Q: The target is the antitoxin component of a Bacteroidales toxin-antitoxin system: MANEEILTYLQDVLDAINDVQSCFTDFPDSFDLFERDMMRKCVVERKTEIMGEAINRIRKVEPTLEIPNARAIIDTRNRIIHSYDNVQPAFLWSLVRRHIPQLKKDITRIITDYEELYNREQRITPGN

The starting binder is a nanobody, numbered sequentially along its chain: QVQLVESVGGLVQPGDSLRLSCAASGPISGIYAVAWFRQVPGKEREFVSHINSDGRTYYADSVEGRFTISRDSAKRTVYLQMNTLAPEDTAAYYCAAARLSEGRIVLMSNFDSWGQGTLVTVSS

Folding the sequences together gives this model.
Amino acid sequence: MANEEILTYLQDVLDAINDVQSCFTDFPDSFDLFERDMMRKCVVERKTEIMGEAINRIRKVEPTLEIPNARAIIDTRNRIIHSYDNVQPAFLWSLVRRHIPQLKKDITRIITDYEELYNREQRITPGN
Amino acid sequence: QVQLVESVGGLVQPGDSLRLSCAASGPISGIYAVAWFRQVPGKEREFVSHINSDGRTYYADSVEGRFTISRDSAKRTVYLQMNTLAPEDTAAYYCAAARLSEGRIVLMSNFDSWGQGTLVTVSS
Repeated sequence: MANEEILTYLQDVLDAINDVQSCFTDFPDSFDLFERDMMRKCVVERKTEIMGEAINRIRKVEPTLEIPNARAIIDTRNRIIHSYDNVQPAFLWSLVRRHIPQLKKDITRIITDYEELYNREQRITPGN
Repeated sequence: QVQLVESVGGLVQPGDSLRLSCAASGPISGIYAVAWFRQVPGKEREFVSHINSDGRTYYADSVEGRFTISRDSAKRTVYLQMNTLAPEDTAAYYCAAARLSEGRIVLMSNFDSWGQGTLVTVSS
């Protein structure tokens, strides 16, 4: 059965992705500039933590639901939460340039499929 | 209804490997995914892995890198290769099948056919 709670968590992931990407709209493709940018690094760290928490909540409710490109996000969230070690700027940069765009494609597809299932179950389930 | 029969499990030592098989019989044409679940008495059933009809595989975090799910379509059998076993892998292992659903997602509620389960014990 489709679950409205899962839709909320999926939207939370997508919102956090969009927040990160909006911070980089006018930003040059330069790791050197990113490495010196404390504010953007903080945004990436915070939003990645939010993404990973939402994904973990999805996995607890729907453990069979595949989110193929979530690994880097979850690993980063776990580093932030458990040790608060310095997440290396190069790793944050790879999240922004590679992992987050891949995750966005997956989340967008999953939202579409899950919404369709949820709406269909609400509409075609007999009133009895 | 589809019938699923798991192979005999076993008692093994930490670090050992064990392969489980799940043989399917009956009307199997509508199966979209086959999965392994496990359960420790008194705890909730835990997802382990599934394999879709198109061959895609998916794993729970706790087993990824150690367990491998595979399929032999000619034998109507799905396998779970369990490597580097640890005491926390001790459980009853269940094979389950999900019929086709609309969309490309596999939900817990889609699994409506279950095997009887087989016990795997990893000594402490």

Where do they meet?

A: Every structure and binding verdict here comes from a model, and none is measured. The site combines a target loop, Glu62 to Pro68, with a helix bearing Asp113, Tyr114, Leu117 and Arg120. The nanobody's framework and CDR2 meet the loop, while CDR3 spans both loop and helix.

Q: What happens with Gly103 to His and Leu107 to Ile, both in CDR3?

A: Computed binding is about level, so the starting design remains the current lead. His103 reaches target Leu117, where glycine has no steady contact. Ile107 touches the same target residues as leucine: Glu62, Tyr114 and Leu117. A hydrogen bond to the target's Leu65 backbone passes from binder Tyr58 to Val106.

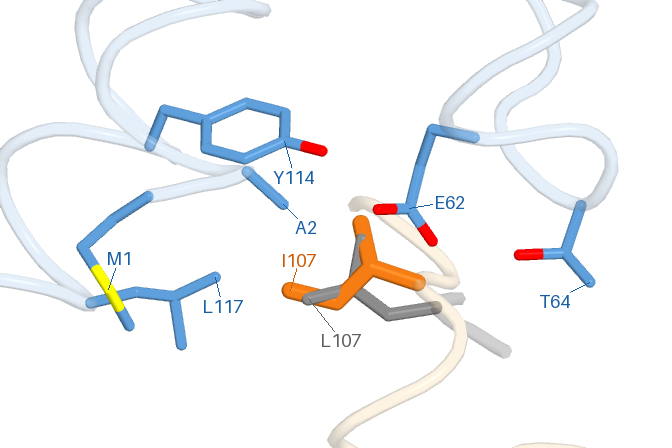
Leu107 to Ile near target Glu62, Tyr114 and Leu117, with the old side chain gray, the new one orange and target residues blue. These views use one predicted model apiece and draw its polar contacts as dashes; the text goes by what most predictions agree on, which may be fewer bonds.

Q: And Ile105 to Leu, Leu107 to Ile and Met108 to Arg, all in CDR3?

A: This candidate is predicted to bind better and becomes the current lead. Arg108 keeps methionine's backbone hydrogen bonds to target Glu62 and Thr64, adding a salt bridge to Glu62 and a hydrogen bond to the Val61 backbone. Leu105 and Ile107 touch less of the target than their predecessors, so the new charge pairing is a plausible cause, though it is not isolated.

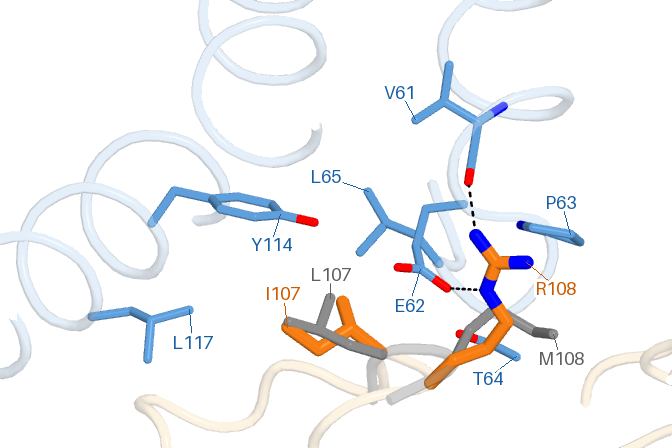
Met108 to Arg and Leu107 to Ile, beside target Val61, Glu62 and Tyr114.

Q: What about Arg56 to Lys and Tyr58 to Leu in CDR2, with Ser101 to Gly in CDR3?

A: Computed binding goes down, and the replacements are dropped. Arg56 forms a salt bridge with target Glu66, which the shorter lysine only grazes. Tyr58 lies along target Thr64, Leu65 and Glu66 and hydrogen-bonds to the backbone, whereas leucine retains only Thr64. Position 101 has no steady contact either way, which points toward the CDR2 losses.

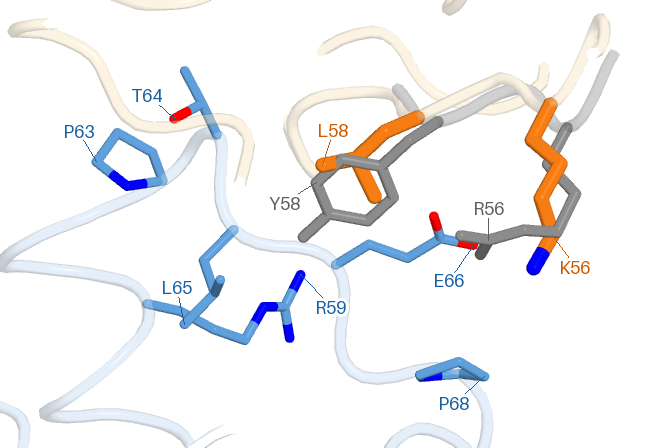
Tyr58 to Leu and Arg56 to Lys, facing target Thr64, Leu65 and Glu66.

Q: How do Tyr58 to Leu, Leu105 to Arg and Arg108 to Asn fare?

A: They are strongly disfavored by the calculation. No reliable pose emerges, so only the old contacts offer clues. Asparagine cannot reproduce the salt bridge to target Glu62, and arginine brings a long, charged chain where Leu105 rests against target Asp113 and Tyr114.

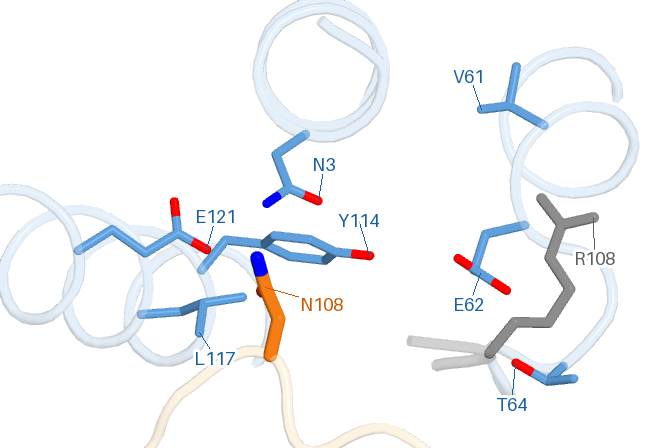
Arg108 to Asn, overlaid on the earlier pose near target Val61, Glu62 and Thr64.

Q: Suppose Arg108 stays, with just Tyr58 to Ser and Leu105 to Arg?

A: That is also predicted to bind far worse, with no dependable placement. Serine lacks the ring that covers the target loop. Target Asp113 might seem to invite arginine at binder position 105, but leucine's role there appears to be nonpolar packing.

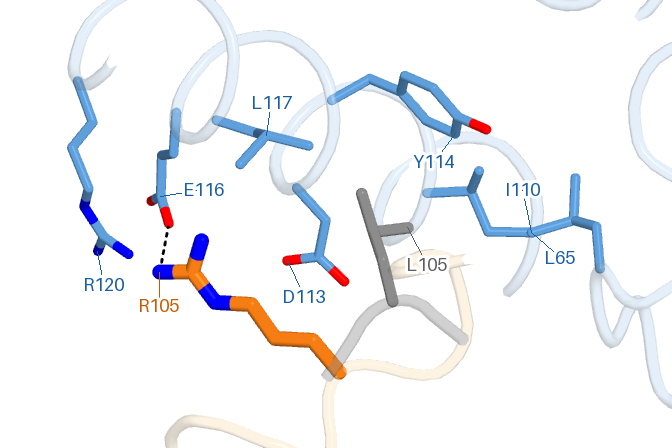
Leu105 to Arg among target Leu65, Asp113 and Tyr114.

Q: What of the opposite charge, Leu105 to Glu, with Ser101 to Met?

A: Computed binding falls sharply, and the pose is uncertain. Ser101 has no steady contact to lose, while Glu105 would put an acid beside target Asp113. Repulsion is a reasonable guess, although methionine may contribute.

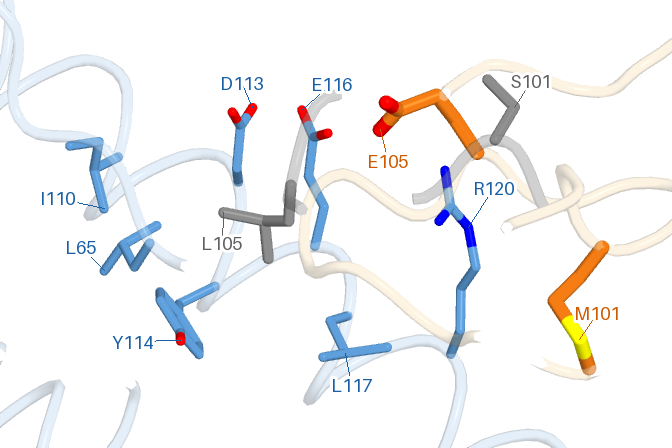
Leu105 to Glu and Ser101 to Met, set on the earlier pose by target Asp113, Tyr114 and Arg120.

Q: And Glu102 to Arg with Val106 to Ile, in CDR3?

A: The pair is superior by the score and is carried forward. Position 102 trades its salt bridge with target Arg120 for a backbone hydrogen bond to that residue. Ile106 keeps valine's backbone hydrogen bond to target Thr64. These contacts do not readily explain the gain.

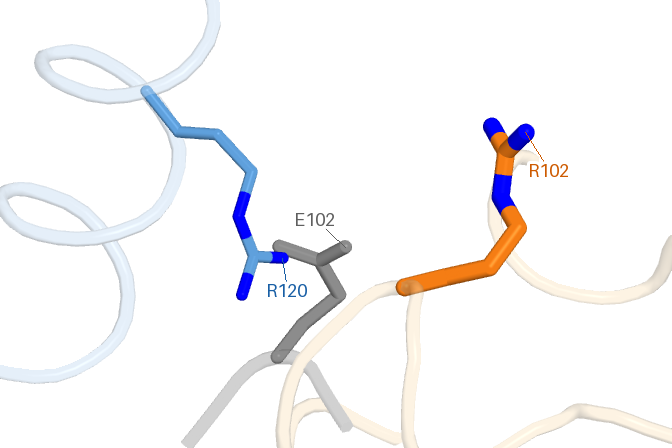
Glu102 to Arg near target Arg120, with the old binder laid onto the new pose.

Q: What do two aromatics do, Arg56 to Trp and Arg108 to Tyr?

A: They are predicted to impair binding severely, leaving no trustworthy pose. The arginines pair with Glu66 and Glu62 on the target loop. Neutral rings cannot form those salt bridges, which suggests that this acidic stretch prefers positive partners.

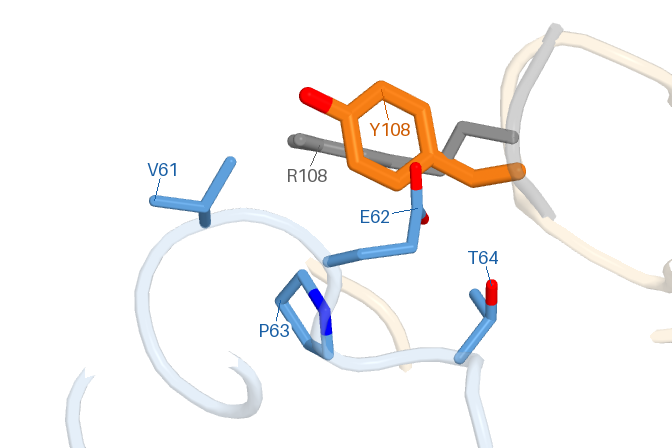
Arg108 to Tyr, superimposed on the earlier pose at target Glu62, Pro63 and Thr64.

Q: How about Ala98 to Leu and Gly103 to His, both in CDR3?

A: Computed binding goes up, making this the current lead. Gly103 only brushes target Arg120, whereas histidine lies against target Asp113 and Leu117 and hydrogen-bonds to the Asp113 backbone. Binder Arg104 also settles against Asp113, though several contacts with target Thr64 disappear. Leu98, like alanine, has no steady target contact. Histidine's polar ring seems to suit the helix, but it brings no net gain in the first candidate, so Leu98 or the intervening replacements may matter.

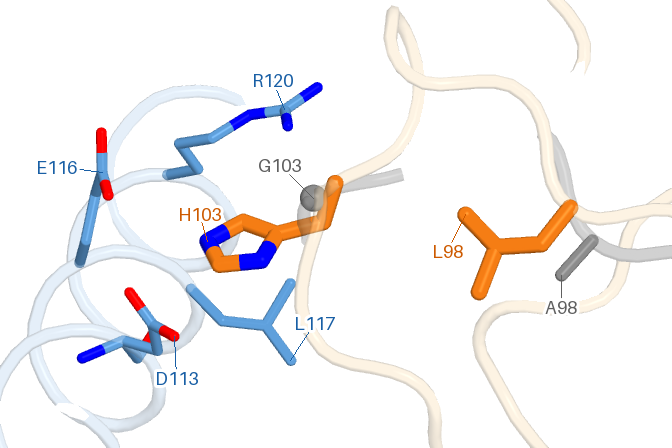
Gly103 to His and Ala98 to Leu, with target Asp113, Leu117 and Arg120.

Q: What follows from Arg56 to His, Tyr58 to Asp and Ile107 to Val?

A: The candidate is far inferior by the score and cannot be placed reliably. It removes Arg56's salt bridge and puts an acid near target Glu66. Valine also offers less surface than Ile107, which now touches target Glu62, Leu65 and Tyr114. Any of these could hurt.

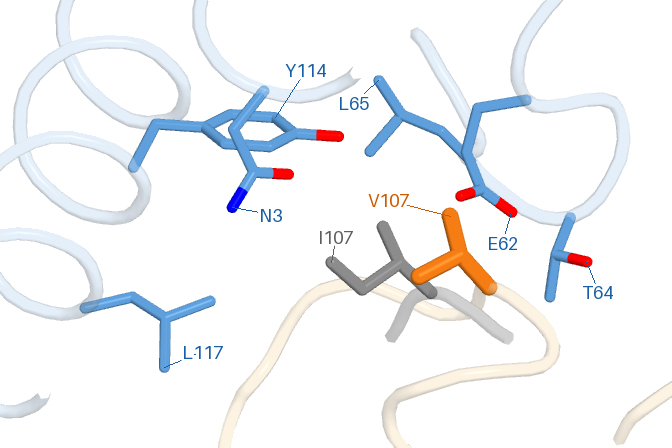
Ile107 to Val, mapped onto the earlier pose beside target Glu62, Leu65 and Tyr114.

Q: And Tyr58 to His, Leu105 to Tyr and Ile107 to Ser?

A: Predicted binding is much worse, with the pose unresolved. Leu105 and Ile107 both rest on target Tyr114. A bulky ring at one position and a small polar group at the other probably spoil that fit, while His58 may cover less of the target loop.

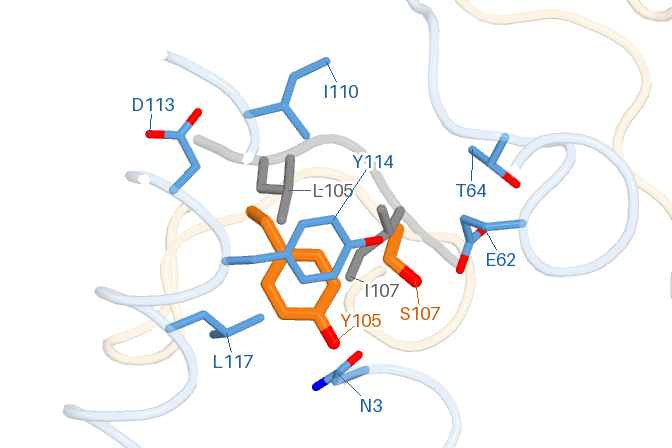
Leu105 to Tyr and Ile107 to Ser, on the earlier pose near target Glu62, Asp113 and Tyr114.

Q: What if Ser101 to Phe accompanies the reversion Ile107 to Leu?

A: Computed binding drops steeply. Leu107 keeps target Glu62 but loses Leu65 and Tyr114, and Phe101 finds no steady partner where serine skims target Arg120. Binder His103 and Arg104 lose their packing against target Asp113, despite gains elsewhere. Since leucine is tolerated at 107 in the starting design, Phe101 or the altered CDR3 context may be involved.

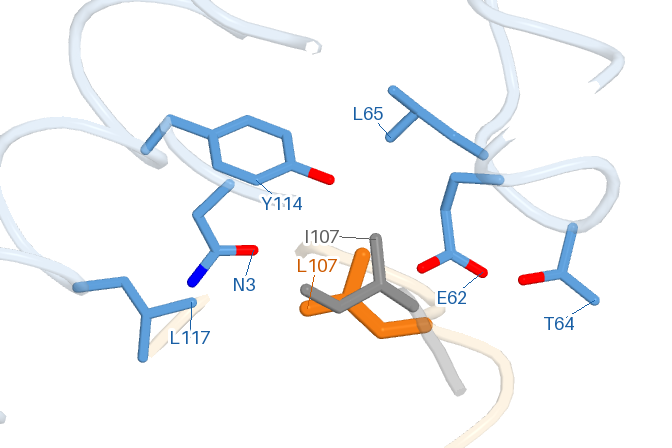
Ile107 to Leu, facing target Glu62, Leu65 and Tyr114.

Q: How does Arg56 to Gly with Ser101 to Asp do?

A: The calculation heavily disfavors it and yields no credible pose. Glycine removes the side chain that pairs with target Glu66 and leans on Pro68. Any attraction between Asp101 and target Arg120 apparently fails to compensate.

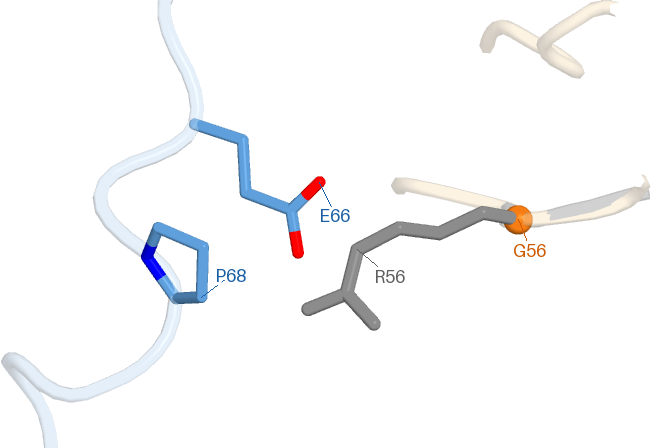
Arg56 to Gly, overlaid on the earlier pose by target Glu66 and Pro68.

Q: And Tyr58 to Glu with Arg102 to Lys?

A: This pair is predicted to bind far worse, and its placement is unclear. Lysine could in principle keep Arg102's backbone hydrogen bond to target Arg120. Suspicion therefore falls more on Glu58, which substitutes a negative charge for a ring lying against target Leu65 and Glu66.

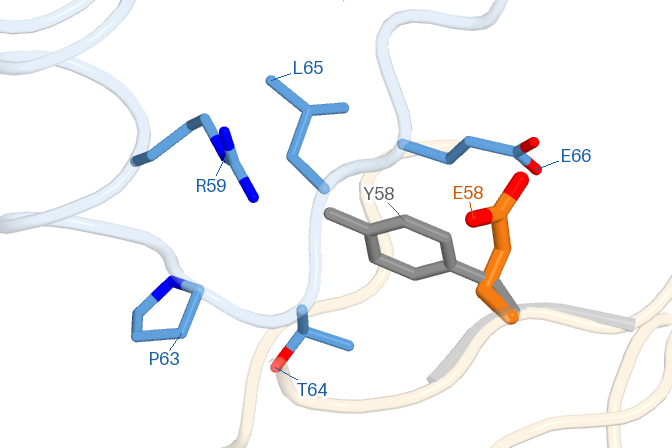
Tyr58 to Glu, set on the earlier pose along target Thr64, Leu65 and Glu66.

Q: What about Arg102 to Pro, Leu105 to Phe and Ile107 to Pro?

A: Computed binding goes far down, without a reliable structure. Prolines restrict the backbone and lack its amide hydrogen, so two could distort the stretch of CDR3 that meets target Tyr114 and Arg120. Phe105 may also crowd the space leucine fills.

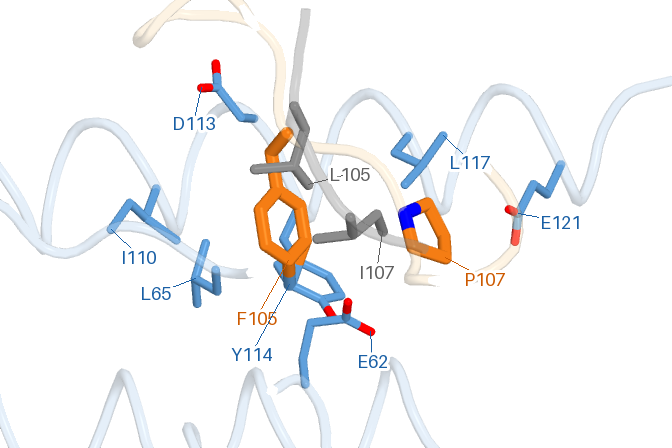
Leu105 to Phe and Ile107 to Pro, among target Glu62, Asp113 and Tyr114.

Q: And His103 to Asn, Leu105 to Tyr and Asn110 to Trp, all in CDR3?

A: They are predicted to impair binding greatly, and no convincing pose results. Asn103 gives up the ring that meets target Asp113 and Leu117, Tyr105 adds bulk against the helix, and tryptophan replaces a residue that scarcely reaches Leu117. Their effects cannot be separated.

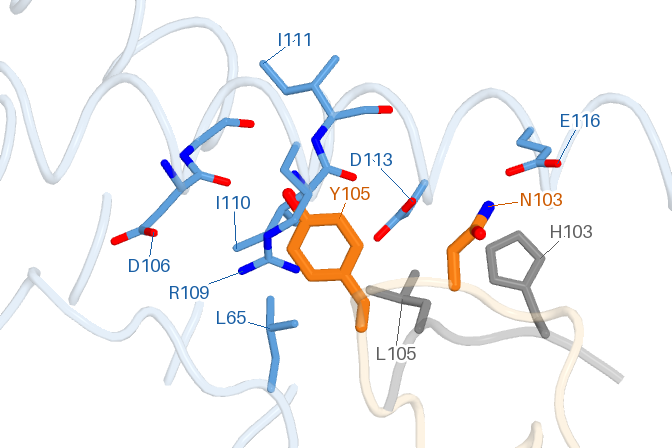
Leu105 to Tyr and His103 to Asn, on the earlier pose near target Ile110, Asp113 and Glu116.

Q: What comes of Tyr58 to Phe and Ser101 to Asn?

A: The candidate is inferior by the score and is not kept. Phe58 preserves contact with target Leu65 and Glu66 and adds Thr64, while Asn101 has no steady partner. However, binder Arg102 loses its hydrogen bond to target Arg120, and binder Arg104 its salt bridge to target Asp113. The replacement at 101 may be unsettling its neighbors.

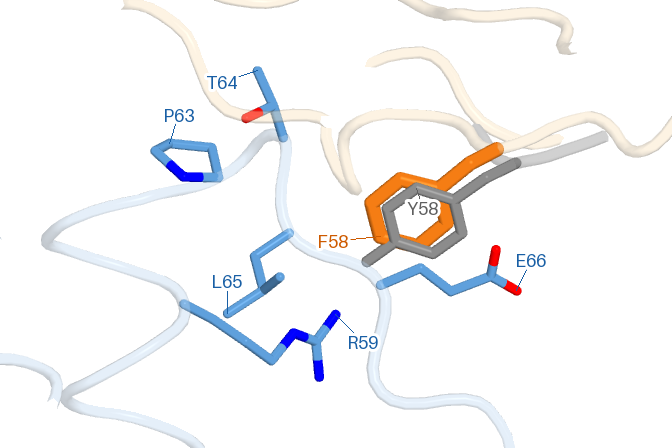
Tyr58 to Phe against target Thr64, Leu65 and Glu66.

Q: And Ser101 to Thr with Ile107 to Gly?

A: These are strongly disfavored by the calculation, with the pose in doubt. Glycine deletes the side chain spanning target Glu62, Leu65 and Tyr114, probably leaving a gap between loop and helix. Threonine's branching could also affect the shape of CDR3.

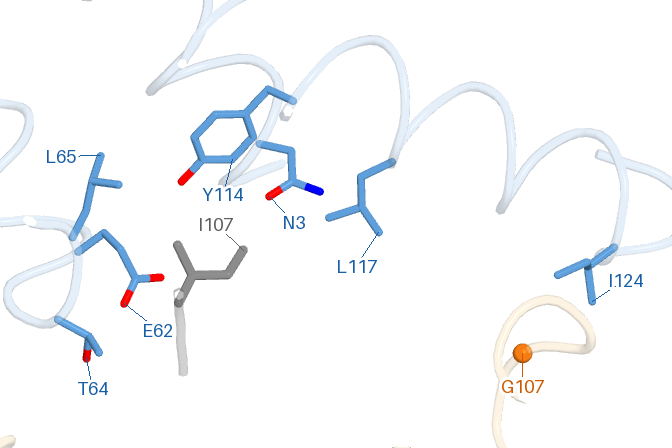
Ile107 to Gly, superimposed on the earlier pose near target Glu62, Leu65 and Tyr114.

Q: Which design comes out best overall?

A: The one carrying Ala98 to Leu, Glu102 to Arg, Gly103 to His, Ile105 to Leu, Val106 to Ile, Leu107 to Ile and Met108 to Arg. It is predicted to bind far better than the start, with a confidently modeled interface.

Its sequence is: QVQLVESVGGLVQPGDSLRLSCAASGPISGIYAVAWFRQVPGKEREFVSHINSDGRTYYADSVEGRFTISRDSAKRTVYLQMNTLAPEDTAAYYCAALRLSRHRLIIRSNFDSWGQGTLVTVSS

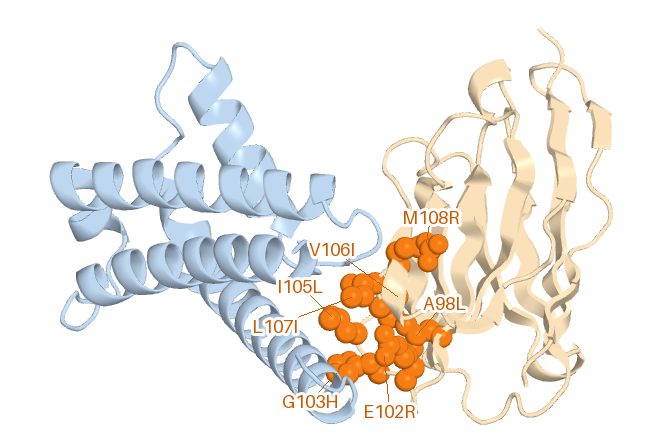
The whole final complex, with the target pale blue, the binder pale orange and side chains that differ from the start as orange spheres.

Q: So what does this target want from a binder?

A: At the target's acidic loop, the predictions favor arginine at binder positions 56 and 108, near target Glu66 and Glu62, although Arg108 retains only a backbone hydrogen bond in the final model. Binder Tyr58 supplies a broad aromatic face, supported by Phe47 and His50, while binder Asp61 pairs with target Arg59.

Along the helix, they favor medium-sized aliphatic side chains, Leu105 and Ile107, against target Tyr114. Binder His103 and Arg104 provide polar contacts to target Asp113, and the backbone at 102 reaches target Arg120.

They disfavor candidates that remove either loop-facing arginine, replace Tyr58, put charges or rings at 105, shrink 107 or replace Ser101. Because every candidate combines replacements, these preferences for single positions remain inferences.